Engineer: The target is a sensor histidine kinase from Pseudoalteromonadaceae, possibly just one domain of it: MSDFVQGYGKFAKLPEPKVQANDWGQIIAMLKSQWQFVDLSEPGQIVYADPVQLEQLLINLLKNAHESGSLAADVCIKLEQRQNESCISVMDKGKGISEAVMANALIPFYSTKPSGSGLGLALCREIADAHHGHIGLFNRDEGGLTVRVVLPFQ

The starting nanobody, numbered sequentially along its chain, is: QVQLVESGGGLVQTGGSLRLSCAASGRTSSNLVIGWFRQAPGKEREFVSSIIWLLGLGFYANSVKGRFTISRDNAKNTVYLQMNSLKAEDTAVYYCAAMNSGGGMTPDPSEYDYWGQGTQVTVSS

The predicted pose of the binder on its target:
């Protein structure tokens, strides 16, 4: 099982981000061509990130949400701006994660887990870290998971 | 749909090198993941390496890390697997595979939608 976990950390490096202003609406339009989800974001927003790394991050978050056992119509994304950072949340109504996994993932933001979604969230953490941000995972009271990525401005 | 054509297989001595190519054509997307799998006689198909097309970021099975390098050429829509320090246990048919949905790095062949026909690699002493 574990081959992916070790391979990720030792054999490829994520390139340094080339941060620029990205039109959130254009990103959402592109994602909607391949993924079903509801965008809860206010219109007209900008996110500062490497556009290629941001696209990959969002693809992985959406794939994780759709693999959770959630109905596709229940997958939501939201961009919120705060004083010095952008917060991107992807929410589903799937199975969530155990409290043991939650306790580990919430504090160090790491990928240790095998197949599928775990390796995708590990890449999301690497992208967030490269942007000097962080990622958090939160079980929802109504069932499902919220994955939140925080990206500082510049 | 995506079509994959492998090339570069052949006979090589232990310690030698070989470069496999996988040319992708058809409707490819920015979220493409290309993987290499191999199958020796009497064994199940096993994961070798994969690359996230959008990032150029590669992943490796433990049995090949440090010896194999995966890379891509955007202009040619081609993925390369550089295989160095080859061993007899690397003898297999190597298959290129692709997932359009992108994102994950999975060793599970059932997650890949498109497959090439394979190319034989034989490592002799």
């Amino acid at each position: 099982m574990s081959d992916f976990v070790q391979g990720y950390g030792k054999f490829a490096k994520l390139p340094e981000p080339k941060v620029q202003a990205n039109d959130w609406g254009q990103i959402i339009a592109m994602l909607k061509s391949q993924w079903q989800f509801v965008d809860l974001s206010e219109p007209g927003q900008i996110v500062y990130a490497d556009p290629v790394q941001l696209e990959q991050l969002l693809i992985n978050l959406l794939k994780n949400a759709h693999e959770s056992g959630s109905l596709a119509a229940d997958v939501c994304i939201k961009l919120e701006q705060r004083q010095n950072e952008s917060c991107i949340s992807v929410m589903d109504k799937g199975k969530g994660i155990s409290e043991a996994v939650m306790a580990n993932a919430l504090i160090p933001f790491y990928s240790t887990k095998p197949s599928g979604s775990g390796l995708g969230l590990a890449l999301c953490r690497e992208i967030a870290d490269a942007h000097h941000g962080h990622i958090g995972l939160f079980n929802r009271d109504e069932g499902g998971l919220t994955v939140r990525v925080v990206l500082p401005f510049q | 749909q995506v079509q994959l054509v492998e090339s570069g297989g052949g006979l090589v001595q232990t310690g030698g090198s070989l470069r496999l190519s996988c040319a992708a054509s058809g409707r490819t997307s920015s979220n493409l993941v290309i993987g290499w799998f191999r199958q020796a006689p009497g064994k199940e198909r096993e994961f070798v390496s994969s690359i996230i097309w959008l990032l150029g970021l590669g992943f490796y099975a433990n049995s090949v890390k440090g010896r194999f390098t995966i890379s891509r050429d955007n202009a040619k829509n081609t993925v390369y697997l550089q295989m160095n320090s080859l061993k007899a246990e690397d003898t297999a048919v190597y298959y290129c595979a692709a997932m359009n949905s992108g994102g994950g790095m999975t060793p599970d062949p059932s997650e890949y939608d498109y497959w090439g026909q394979g190319t034989q690699v034989t490592v002799s002493s």

Analyst: Every structure and binding outcome here is a prediction from modeled complexes, not a measurement.

Engineer: What does G104L/P107H do in the binder's CDR3?

Analyst: It ranks far worse than the start, which remains the template. G104 only grazes target N60, and P107 grazes target F4. The mutant has no reliable pose, so either the added bulk or the changed loop flexibility could be responsible.

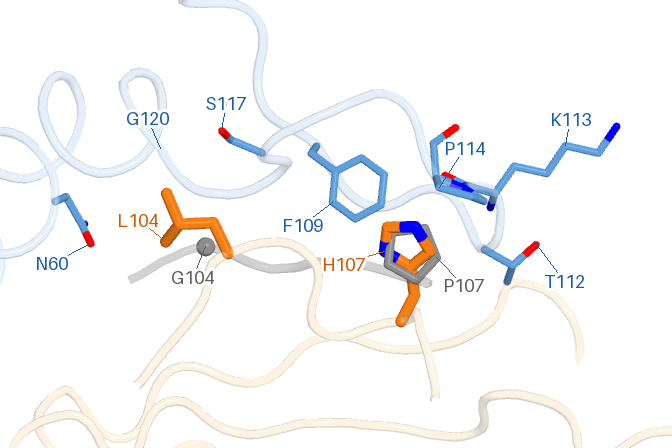
G104L/P107H near target N60, F109 and P114, with old side chains in gray, new ones in orange and target residues in blue. Dashes in these pictures mark polar contacts in a single prediction; the text follows the consensus of the predictions, so the two can differ.

Engineer: How about S29N in CDR1 with L54F in CDR2?

Analyst: That pair also ranks far worse, with no dependable pose. Binder S29 hardly reaches target Q34, whereas L54 lies against the target's helical V52, E55 and Q56. A rigid ring may fit poorly there, but its effect can't be separated from that of S29N.

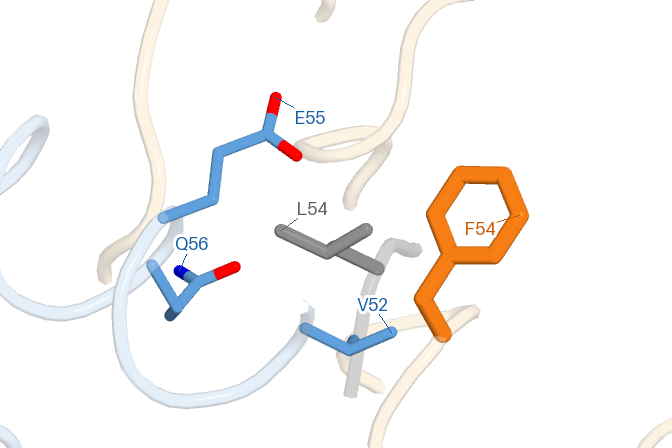
L54F beside target V52, E55 and Q56.

Engineer: And S30R/L55K, adding positive charge to those loops?

Analyst: The ranking falls far below the template's, and the pose becomes uncertain. Binder S30 hydrogen-bonds to target E55, while L55 rests on target V52, Q53, Q56 and L123. Putting a charge into that partly greasy patch could be costly, though the arginine may also contribute.

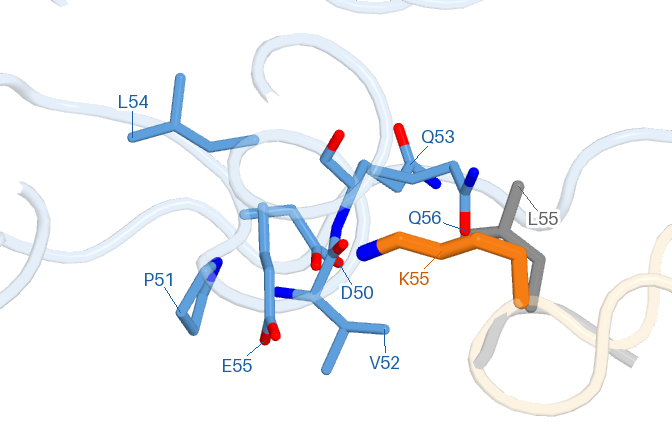
L55K laid onto the earlier pose, near target V52, Q53 and Q56.

Engineer: What happens with S101L/M105Y in CDR3?

Analyst: It ranks about the same, so the template stays. Leucine, like the serine before it, just brushes target K63. Binder M105 packs against target L119, and tyrosine keeps that contact, adds target Y8 and F109, and hydrogen-bonds to Y8. These extra contacts bring the pair no net gain.

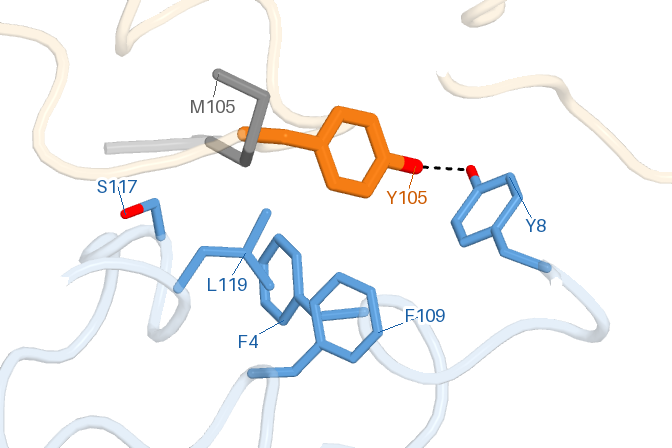
M105Y among target Y8, F109 and L119.

Engineer: What about L54Q alone?

Analyst: This mutant ranks worse. Glutamine replaces the hydrophobic side chain that covers target V52, E55 and Q56 with a polar one. Lost packing is a plausible cause, but there is no trustworthy pose to check.

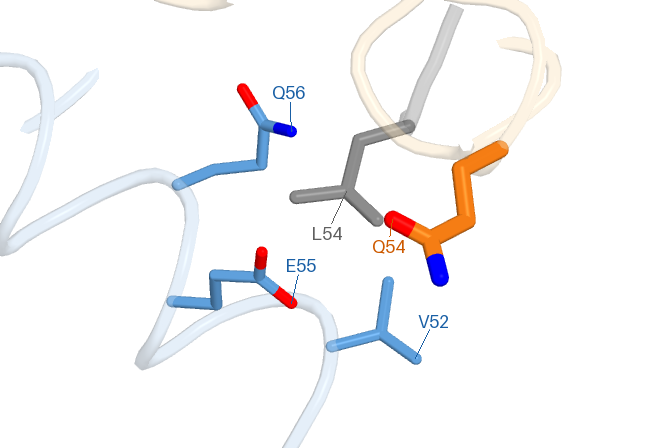
L54Q next to target V52, E55 and Q56.

Engineer: How do two CDR3 aromatics fare, S101Y/P107F?

Analyst: They rank worse than the template. The binder's original serine and proline only skim target K63 and F4, respectively. The mutant can't be placed with confidence, so the contacts don't explain the drop.

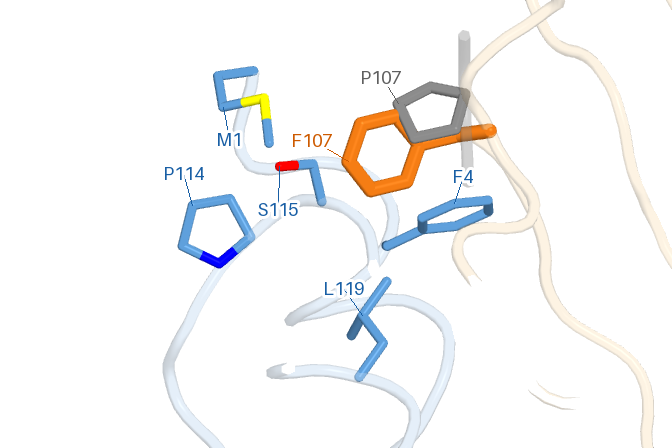
P107F laid onto the earlier pose, near target F4, P114 and L119.

Engineer: Suppose L54Q is combined with P107V?

Analyst: The combination ranks better and becomes the template. Binder Q54 still packs on target V52 and now hydrogen-bonds to Q56, while V107 trades proline's faint contact with target F4 for packing on F109. Binder L57 gains target L14, F59 gains target G9, and G58 forms a backbone-to-backbone hydrogen bond with target A12. Binder L55 loses target L123, and G103 loses its backbone bond to target N60.

Since L54Q alone ranks worse, valine makes the difference in this background, perhaps by letting the loops settle differently.

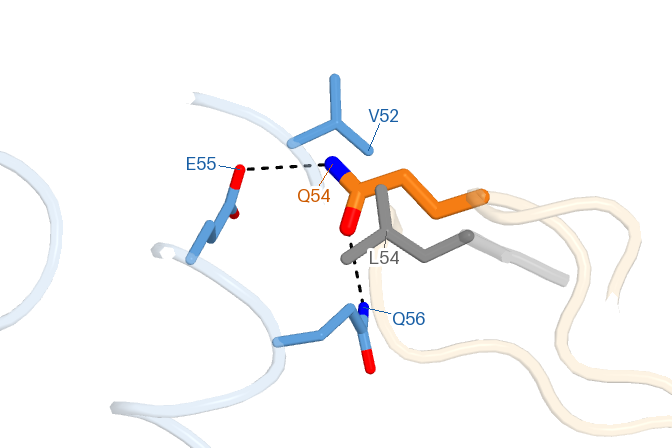
L54Q with target V52, E55 and Q56.

Engineer: On that template, what does S30F/G102S do?

Analyst: It ranks better again, and both mutations carry forward. Binder S30 gives up hydrogen bonds to target E55 and Q56, and F30 finds no lasting contact. Where G102 only grazes target K63, S102 packs against and hydrogen-bonds to target Q34, with a backbone bond to W35. Binder M105 also gains packing on target N60 and L123 and a backbone bond to N60. The serine's small polar side chain looks well suited to Q34, but neither mutation is isolated.

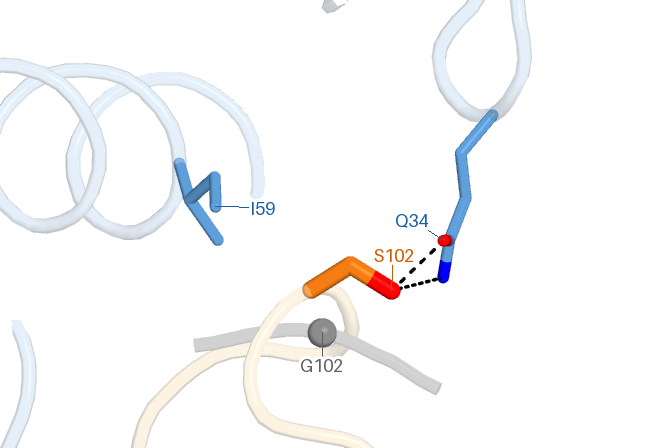
G102S near target Q34 and I59, with the old binder laid onto the new pose.

Engineer: What about G103Y, right next door?

Analyst: That one ranks worse. Tyrosine keeps glycine's backbone bond to target K63, and both packs on and hydrogen-bonds to target Q34. Binder S101 gains a bond to target Q56, but S102 loses its bond to Q34 and M105 stops packing on target N60. The ring seems to compete with its neighbor for Q34.

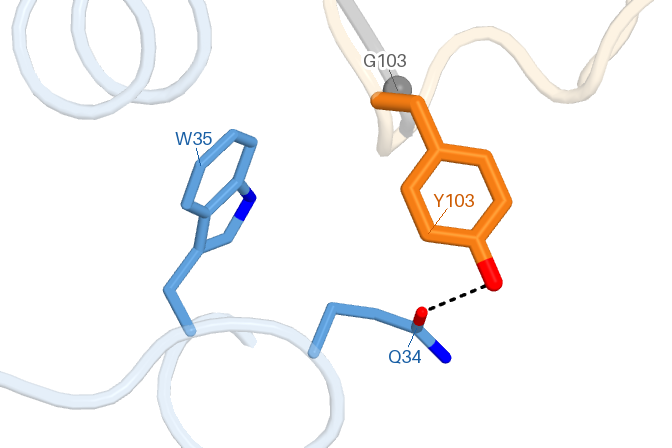
G103Y beside target Q34 and W35.

Engineer: And M105F by itself?

Analyst: The ranking improves, making this the new template. Methionine packs on target N60, L119 and L123, with backbone bonds to N60 and S117. Phenylalanine retains the L119 packing and the N60 bond, drops the rest, and reaches target F11. Elsewhere, binder I52 picks up target L123, D108 packs on target S115, and S101 hydrogen-bonds to target Q56. An aromatic ring plausibly suits the hydrophobic surface formed by F11 and L119.

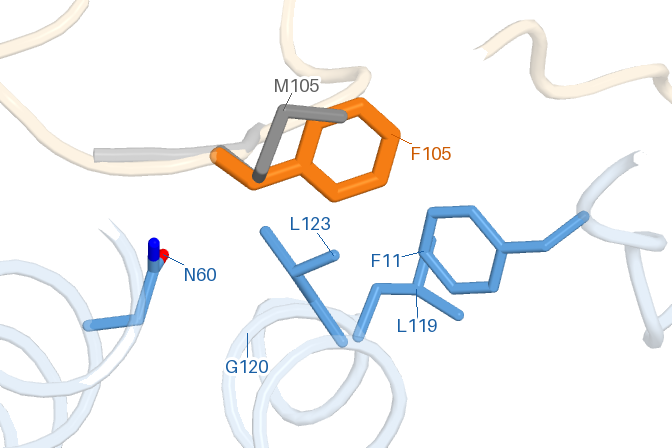
M105F among target F11, N60, L119 and L123.

Engineer: What if both I52 and F105 become tyrosine, I52Y/F105Y?

Analyst: The mutant ranks far worse and has no convincing pose. Binder I52 sits on target L123 and F105 on target F11 and L119, so both sites may resent extra bulk and a hydroxyl. Tyrosine at 105 is tolerated in the earlier S101L/M105Y mutant, however, so it can't simply take the blame.

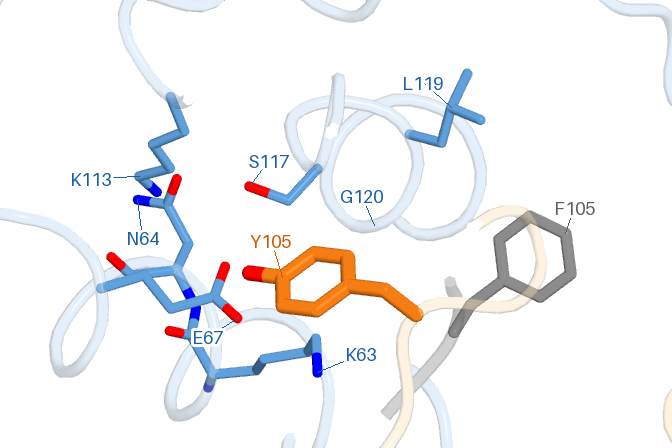
F105Y laid onto the earlier pose, near target K63, S117 and L119.

Engineer: How does the conservative pair L55I/E111D compare?

Analyst: The ranking is essentially unchanged, and the template stands. Binder I55 keeps target Q53 and Q56 while exchanging V52 for P15. In CDR3, E111 forms a salt bridge with target K63 but also lies near the like-charged E67, and the shorter aspartate holds no steady contact. Losing an attraction and a repulsion together may roughly cancel.

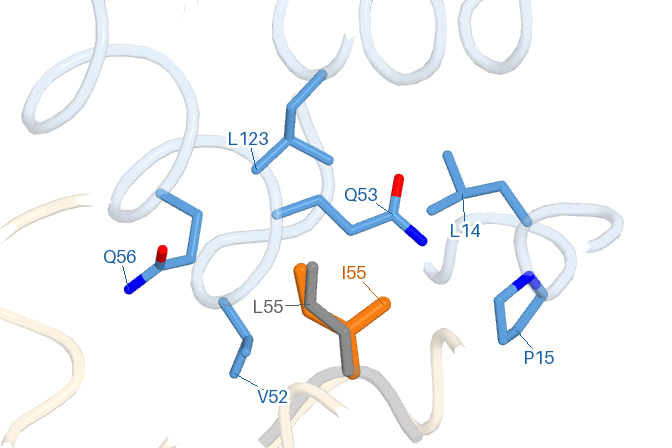
L55I among target P15, V52, Q53 and Q56.

Engineer: What does G103Y do now that F105 is in place?

Analyst: This time it ranks level with the template and isn't kept. Glycine's backbone bond to target K63 gives way to glancing contacts with target Q34, W35, I59 and K63. The ring offers no advantage in either background.

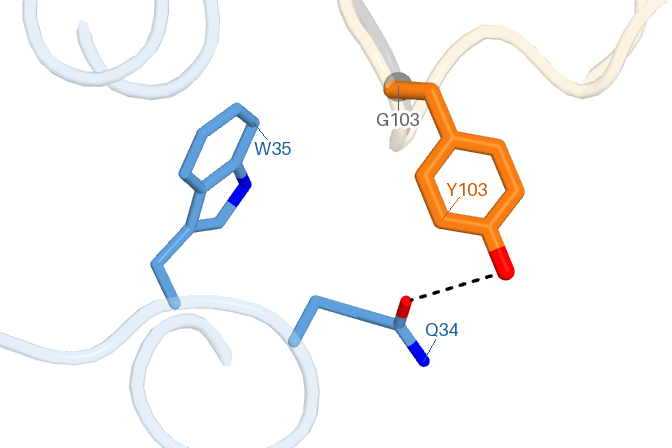
G103Y near target Q34 and W35.

Engineer: And G58A in CDR2 together with F105I?

Analyst: Those rank far worse. Alanine lacks glycine's backbone pairing with target A12 and only brushes K10 and A12. Isoleucine keeps target L119 and the N60 backbone bond but misses F11. Binder I52 also loses target L123, and F59 loses target G9 and K10. Both loops appear to loosen, and either mutation could be the cause.

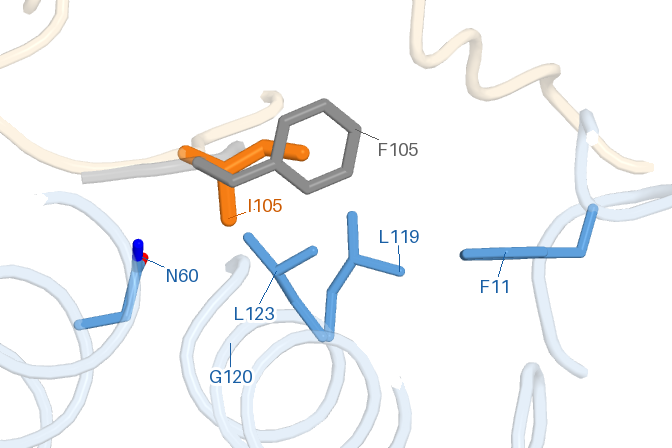
F105I with target F11, N60 and L119.

Engineer: What about G58K alone?

Analyst: On its own, it ranks far worse. The backbone pairing with target A12 survives, but binder L57 no longer packs on A12. That seems a small change for so large a drop. Glycine may permit a backbone shape or close approach that other residues hinder, which would also fit the alanine mutant.

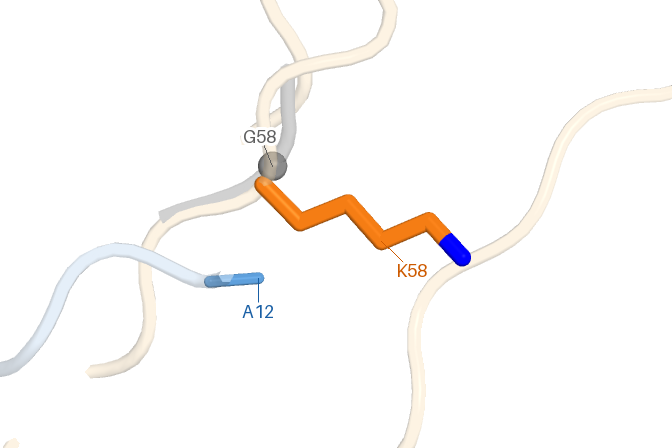
G58K beside target A12.

Engineer: What happens on restoring the original leucine with Q54L?

Analyst: The reversion ranks far worse, leaving no well-defined pose. Binder Q54 packs on target V52, which leucine also does in the starting design, so the contacts don't explain the result. The preference evidently depends on context: leucine ranks better at the start, and glutamine in this template.

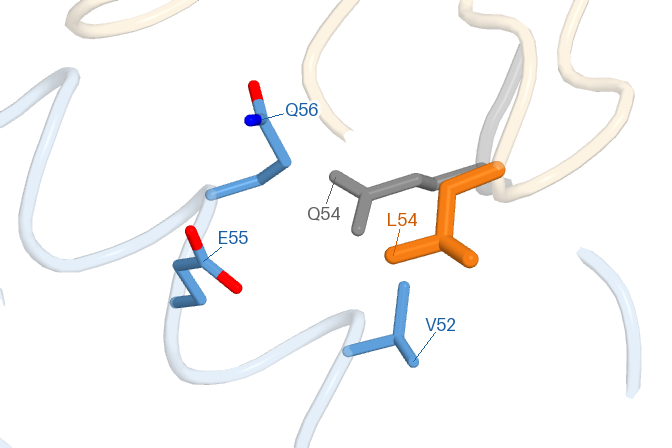
Q54L laid onto the earlier pose, beside target V52, E55 and Q56.

Engineer: Which design is best overall?

Analyst: The template carrying S30F/L54Q/G102S/M105F/P107V ranks far better than the start and has a confidently predicted interface. Its sequence is: QVQLVESGGGLVQTGGSLRLSCAASGRTSFNLVIGWFRQAPGKEREFVSSIIWQLGLGFYANSVKGRFTISRDNAKNTVYLQMNSLKAEDTAVYYCAAMNSSGGFTVDPSEYDYWGQGTQVTVSS

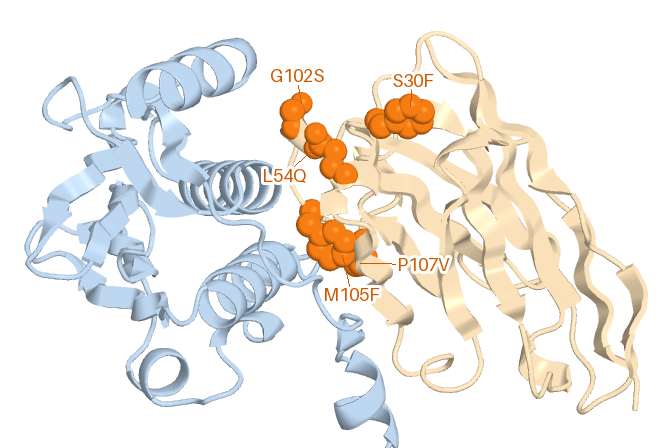
The final complex, with the target in pale blue, the binder in pale orange and side chains that differ from the start as orange spheres.

Engineer: So what does this target want from a binder?

Analyst: The predictions favor hydrophobic cover for target F11, L119 and L123, supplied by binder F105, F59, V107 and I52. They also favor backbone pairing along the target's Y8 to A12 stretch, through binder G58 and framework residues Y60 and N62, with L57 packing alongside.

Against the target helix bearing V52 and Q56, the preferred arrangement is glutamine at binder 54, in the company of V107, and an aliphatic side chain at 55. Small residues at binder 101 to 103 provide hydrogen bonds to target Q56, Q34, W35 and K63, while the E111 salt bridge appears dispensable.

The predictions argue against replacing G58, adding a ring at 103, or returning 54 to leucine in this design. Lysine at 55, tyrosine at 52, isoleucine at 105 and rings at 54 or 107 are also suspect, though each appears only alongside another mutation.